# Refining a minibinder against a YdhG-like protein

The target is a YdhG-like domain-containing protein from Bacteroidota. Its binding site spans several strands and the neighboring loops and helices, mixing aromatic, aliphatic and polar side chains.

Target sequence: MIVNYNEAYNQGMRMNTTISSFAEYLQNIPEESKPKLLELMAIIKEAVPQAEEGISYGIPTYKYLGGLVAVGATKKHVAFYVMSNSVLNHFENQLIGMDYATGTIRFKFDGVLPKNLIQEIVKIRVEDNEYIYSQRKTKKK

Starting 66-residue minibinder: MTELEKAFDKYEANPTEETQKELERVANELFEKHGLPPLEPYRPEDDFEEYMAAVMQRENEIEQNQ

Structure prediction before any mutation:
């Protein structure tokens, strides 16, 4: 039996799998994170069903007239990327006691997602993108 | 594929100090090109998740200002 050390080494060291869909992403995250991430994705889908779903920088992203929000999972939490510190500051009283920083809110696997807050955040992000888009179209006329 | 996306893919495929520094360099070059100051890419204990959140947010702001 001939063992190919180069192939075994390359397989073990090669982590370059280009994930291209939400379904592919979900197959490659910790099992304990999947229920909470799916729940978060469903909340966002309900709020902005028209958003284009894709993968950027290895994580699920939502686009609507530009980058809108993104989500992801680690071994410790599910992350909701709001992509706007000013939006998080707007909701600061509702975020008391929550784990957030740098345009990101983190949720534990065993907690209850704040559905109404998440949907209000998504709505403001939609309104922001619509406003910016309208300003660019106005300048081109 | 952008240079920033290429640098991220290289880091994700082979996460070393060198590939991380290259990702940070490419990100800051993009920011400088658009008149933005460099994003501090690290604090010694900073999570890569936090860094990429800042990068994605900054890239979106650049796209929206073109």

All structures and binding effects described here are computed, not measured. Each round makes replacements in the parent, the best design so far, and is judged against it.

## Round 1

A53->I is computed to be strongly unfavorable. In the binder's third helix, A53 rests against target Y81. Isoleucine instead meets target I59, A70 and M83, with the binder docked differently, which suggests that the original fit has no room for a branched side chain.

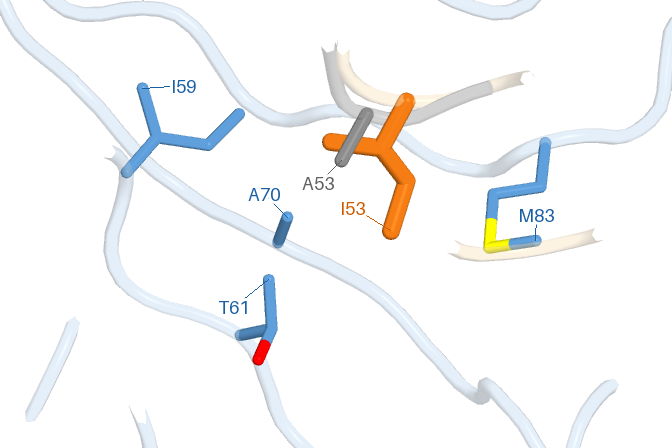
A53->I near target I59, A70 and M83, with the parent overlaid on the new pose (old side chain gray, new orange, target residues blue). Dashes in these pictures mark polar contacts in a single prediction; the text goes by what most predictions agree on, which may be fewer bonds.

## Round 2

E59->F is predicted to destabilize the complex severely. Binder E59, in helix 3, lies against target Y57 and hydrogen-bonds to it. Phenylalanine cannot form that bond, which may be why the variant has no reliable placement.

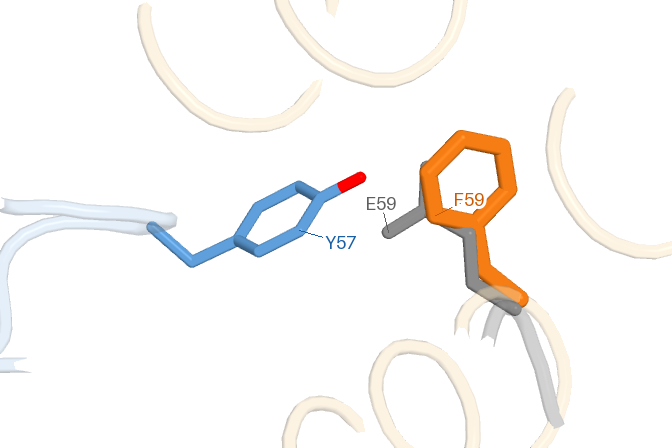
E59->F beside target Y57, with the variant overlaid on the parent's pose.

## Round 3

E5->Q/F8->M/A13->I/A54->P is heavily disfavored by the calculation. In the parent's first helix, E5 and F8 contact target Y57, and A13 contacts target M15. No dependable binding mode remains. Losing the aromatic ring or putting proline in helix 3 could each be responsible.

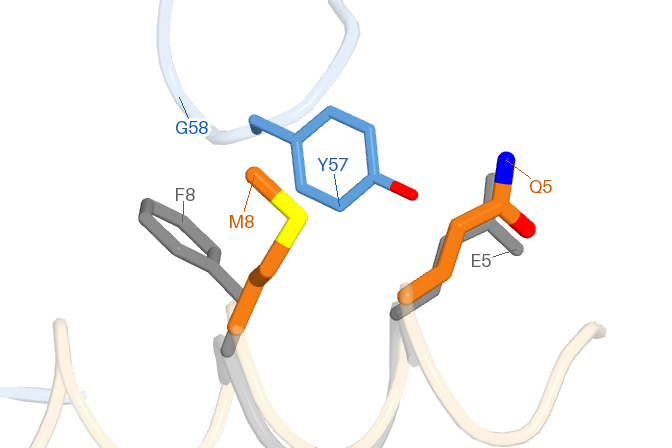
F8->M/E5->Q near target Y57 and G58, superposed on the parent's pose.

## Round 4

With L4->A/E12->S/A13->F/A53->E, the design is predicted to bind much more weakly. Shortening binder L4 nearly removes its contact with target Y57, and the new F13 only grazes the target. Binder E53 hydrogen-bonds to the backbone of target M83, but the pose shifts and binder M56 leaves target Y81. No single replacement can be blamed.

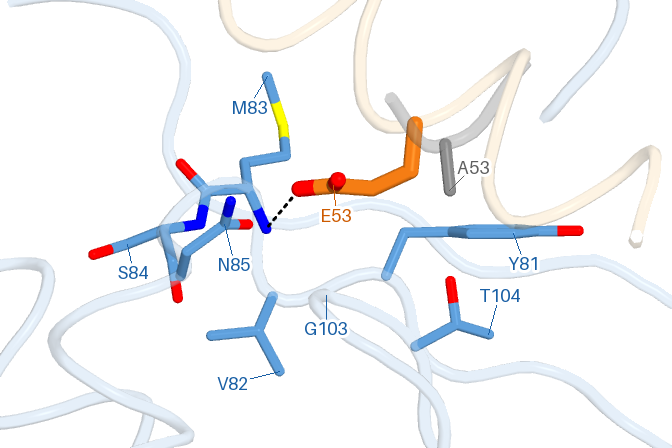
A53->E among target Y81, M83 and G103.

## Round 5

R43->E is predicted to stabilize the complex and is carried forward. Neither side chain at this binder loop position holds a lasting target contact, so the benefit appears indirect. Elsewhere, binder E12, P15 and Q20 gain contacts with target M15, Y9 and Y5, respectively.

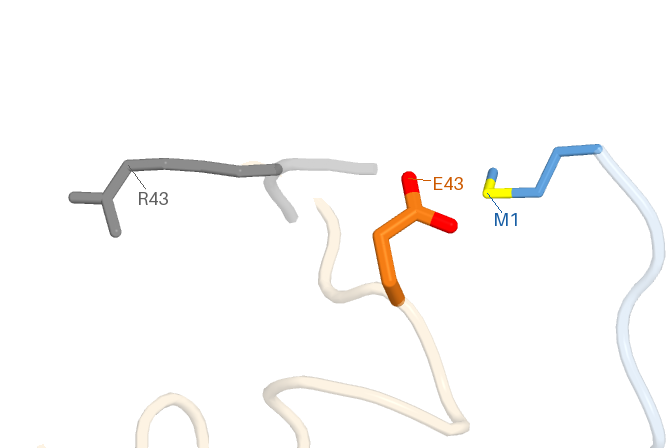
R43->E and target M1, with the parent overlaid on the new pose.

## Round 6

E12->L/E43->S/A53->G/A54->E is computed to be unfavorable. Binder position 12 lets go of target M15 and N16, and G53 lacks the methyl group that rested on target Y81. Glycine may also loosen helix 3. The pose shifts, and a new contact between binder E54 and target T102 apparently does not compensate.

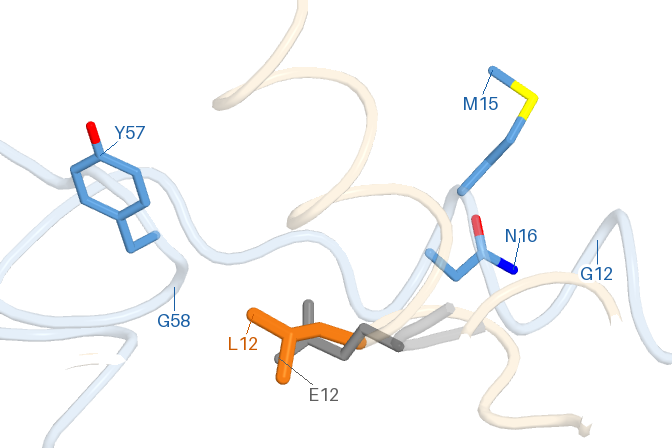
E12->L near target M15, N16, Y57 and G58.

## Round 7

For P15->L/E17->S/M56->L/Q66->D, the prediction is far weaker binding. Binder M56 fits among target Y57, I59 and Y81, whereas leucine reaches Y57 and M83 in a shifted pose. Flexible, unbranched methionine may suit this hollow better, although binder positions 15 and 17 also lose target Y5.

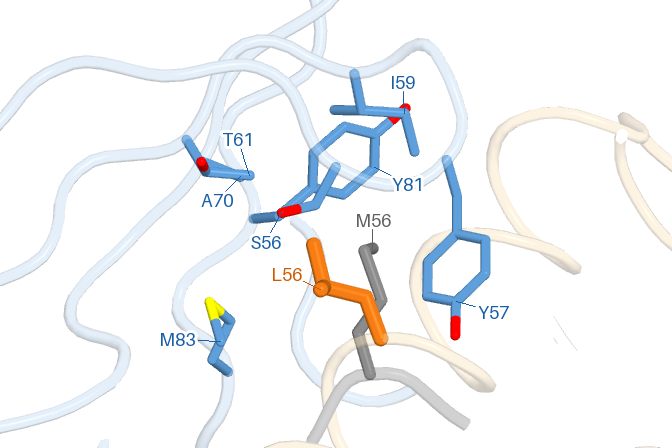
M56->L among target Y57, I59, Y81 and M83.

## Round 8

Y42->F is disfavored by the calculation. This binder loop residue makes no persistent target contact with or without its hydroxyl. Binder E12 and E59 lose packing against target M15 and Y57, respectively, but the contacts do not reveal why.

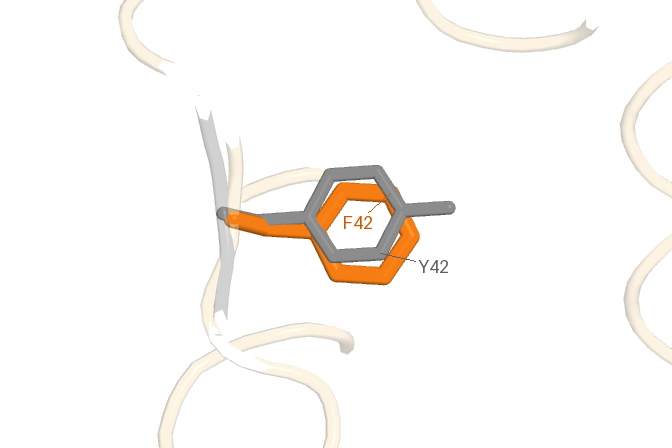
Y42->F, with no target residue near enough to show.

## Round 9

Q64->R leaves predicted binding about the same, and the parent stays. Late in binder helix 3, both side chains hydrogen-bond to target N129 and lean on I132. Arginine adds contact with target D128 but approaches the positive target R125, so attraction and repulsion may cancel.

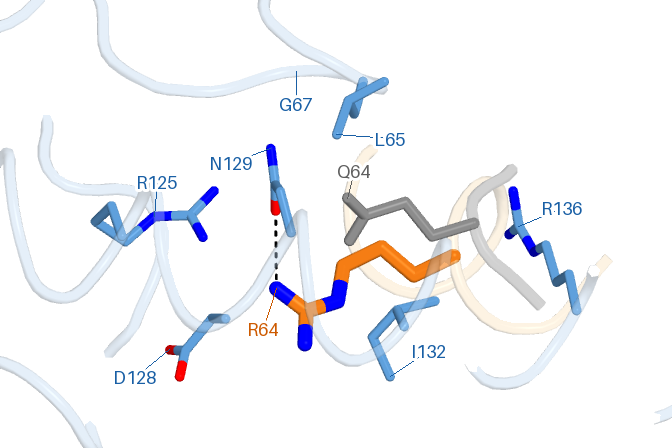
Q64->R near target R125, D128, N129 and I132.

## Round 10

E50->F is predicted to destabilize the complex greatly. In this parent, E50 of helix 3 hydrogen-bonds to target T102. Phenylalanine ends up against target S56, T61 and G67 in another binding mode, suggesting that the original spot needs a polar group.

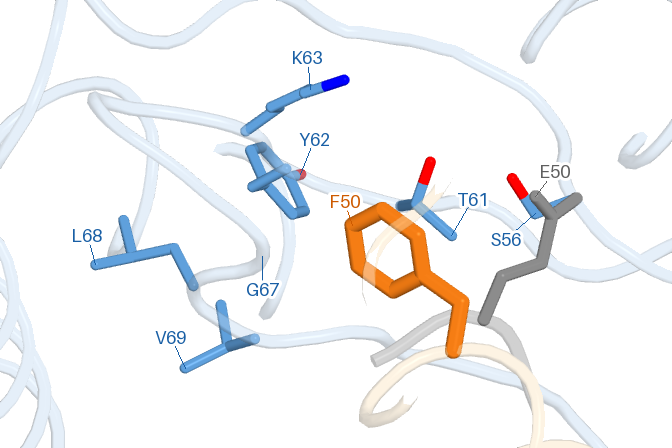
E50->F near target S56, T61 and G67, with the parent overlaid on the new pose.

## Round 11

E5->A/E12->R/E45->L/A53->K is computed to be highly unfavorable. The three binder glutamates contact target Y57, M15 and N16, and the backbone of N4, while A53 sits on target Y81. The variant cannot be placed reliably. Crowding by lysine and the large change in charge are both plausible causes.

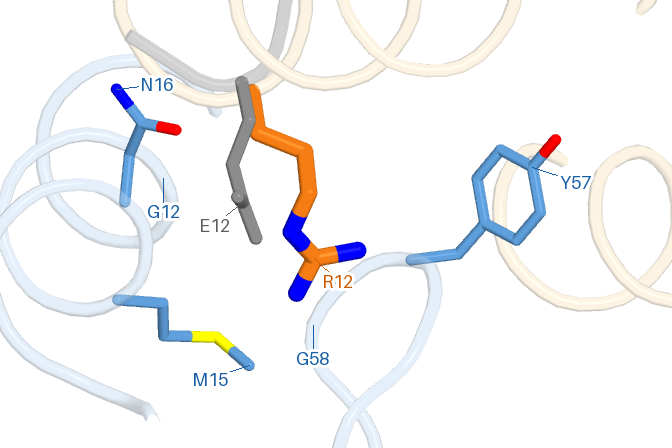
E12->R near target M15 and N16, superposed on the parent's pose.

## Round 12

The A13->M variant is predicted to bind more weakly. A13, at the end of binder helix 1, has no stable target contact in this parent. Methionine only brushes target M15 and may displace its own neighbors, since binder E12, P15 and Q20 lose the contacts gained in round 5.

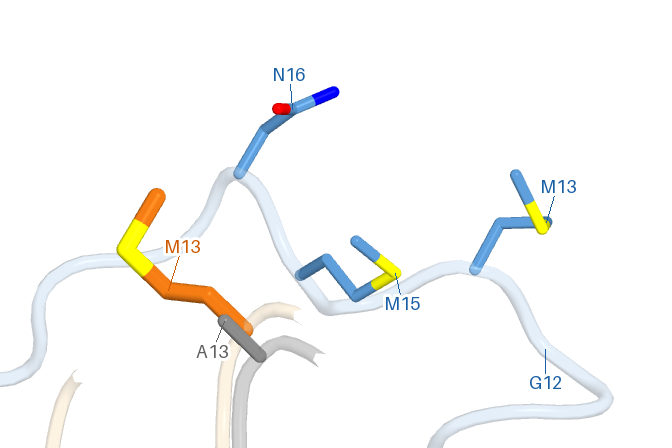
A13->M near target M15 and N16.

## Round 13

F8->Y/Q20->K/E43->F/M52->K is computed to be roughly neutral and is not kept. Binder Y8 retains the ring contact with target Y57 and adds hydrogen bonds to the backbone of Y57 and G58. Binder K52 also bonds to the Y57 backbone. However, the pose shifts and binder position 20 loses target Y5, so gains and losses may balance.

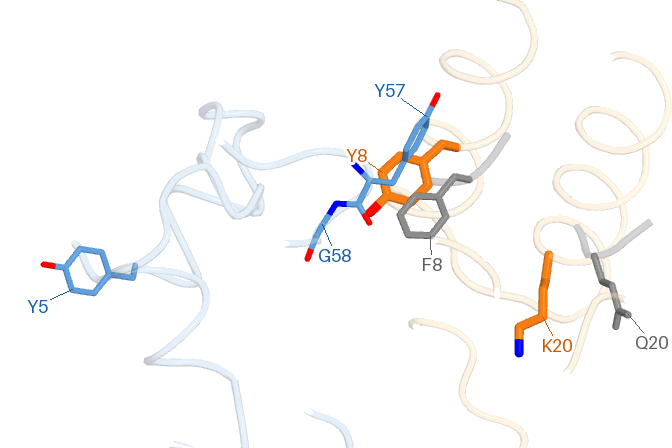
F8->Y/Q20->K with target Y5, Y57 and G58.

## Round 14

E12->H is predicted to destabilize the complex. Glutamate at this helix 1 position touches target M15 and N16, while histidine keeps only M15. Binder loop residues P44 and E45 also lose contacts with target V3 and N4, which may add to the cost.

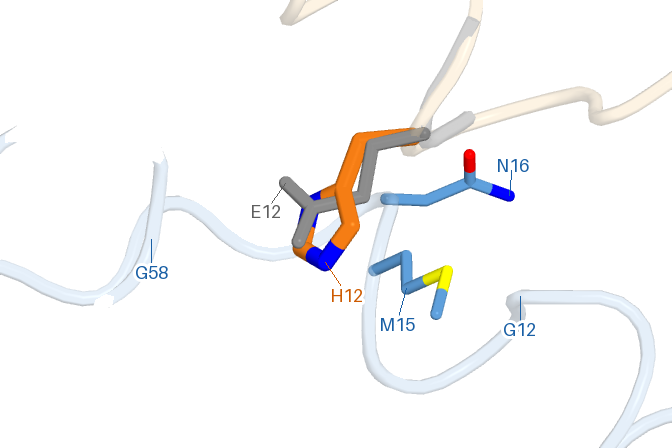
E12->H beside target M15 and N16.

## Round 15

E5->V/F8->I/P15->H/E59->W is disfavored by the calculation. Binder E5, F8 and E59 all engage target Y57, and none of their replacements does. The binder docks differently, with I8 on target N85, H15 on target I132 and W59 on target T102. The cluster around Y57 therefore seems to help orient it.

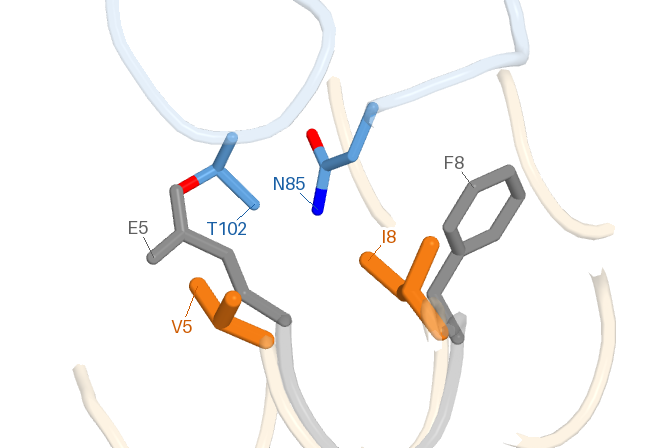
F8->I/E5->V near target N85 and T102, with the parent overlaid on the new pose.

## Round 16

M52->Q makes little difference to predicted binding, so the parent is retained. Methionine in helix 3 presses on target Y57, which glutamine merely skims. As the pose shifts, binder E49 gains target Y25 and I59, perhaps offsetting contacts lost near the target's N-terminus.

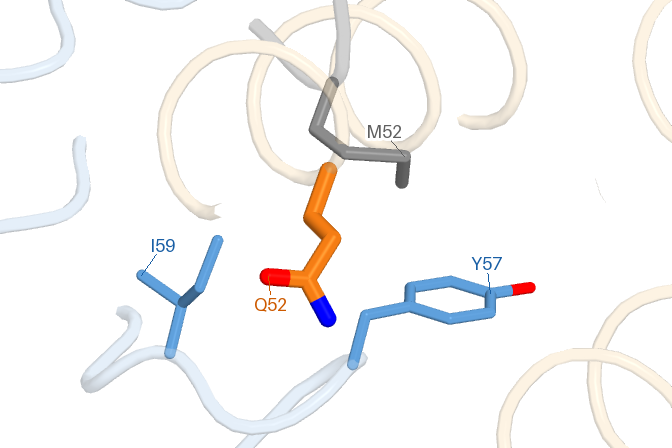
M52->Q beside target Y57 and I59.

## Round 17

With E49->Q, the design is predicted to bind more tightly and becomes the parent. In helix 3, E49 forms a salt bridge with target R106 and hydrogen bonds to target H77 and Y81. In a shifted pose, Q49 keeps the Y81 bond, adds one to target Y25 and lies against target I59, while binder E50 takes over H77. A neutral amide may tolerate these partly nonpolar surroundings better than a carboxylate.

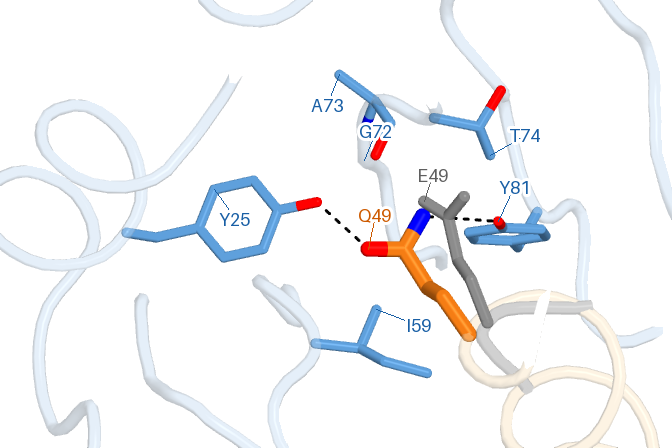
E49->Q among target Y25, I59 and Y81, with the parent overlaid on the new pose.

## Round 18

F8->Y/E40->K/Y42->F/N60->D is favored by the calculation, and all four replacements are kept. Binder Y8 again adds hydrogen bonds to the backbone of target Y57 and G58. Binder D60 preserves asparagine's contacts with target G67 and M83, while loop positions 40 and 42 still have no lasting target partner. The tyrosine hydroxyl is a plausible contributor, but no round tests it alone.

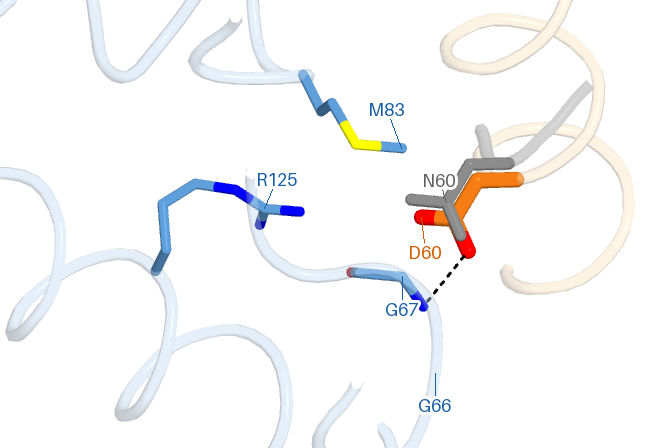
N60->D near target G67, M83 and R125.

## What this target wants from a binder

The best design comes from round 18 and carries F8->Y/E40->K/Y42->F/R43->E/E49->Q/N60->D. It is predicted to bind far more tightly than the start.

Final sequence: MTELEKAYDKYEANPTEETQKELERVANELFEKHGLPPLKPFEPEDDFQEYMAAVMQREDEIEQNQ

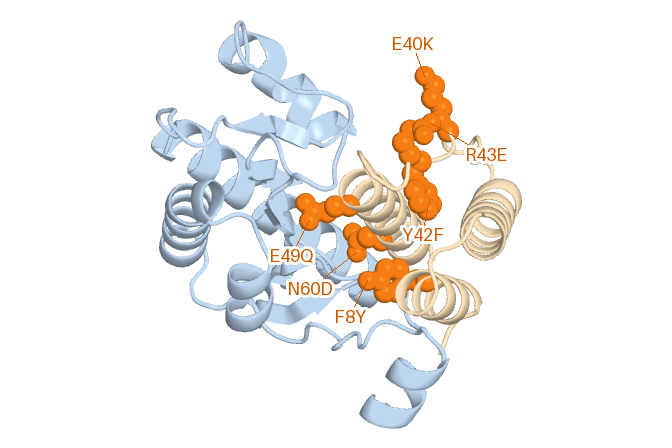
The final complex, with the target pale blue, the binder pale orange and side chains that differ from the start as orange spheres.

The predictions favor enclosing target Y57 with binder L4, E5, Y8, M52 and E59. An aromatic ring at 8 and a hydrogen-bonding group at 59 appear to suit this cluster, while 52 tolerates glutamine.

Along binder helix 3, they favor a neutral amide at 49, small alanine at 53 and glutamate at 50, which pairs with target R106 in the final model. Methionine at 56 covers a hydrophobic patch, though its role is not isolated. Polar residues at 60 and 64 bond to the backbone of target G67 and to target N129. In the binder's loop, glutamate is preferred to arginine at 43, for no evident contact reason.

The calculations argue against bulky hydrophobic residues at binder positions 50, 53 and 59, histidine at 12 and methionine at 13. Nor is every retained replacement necessarily useful: Y42->F is disfavored when tried alone.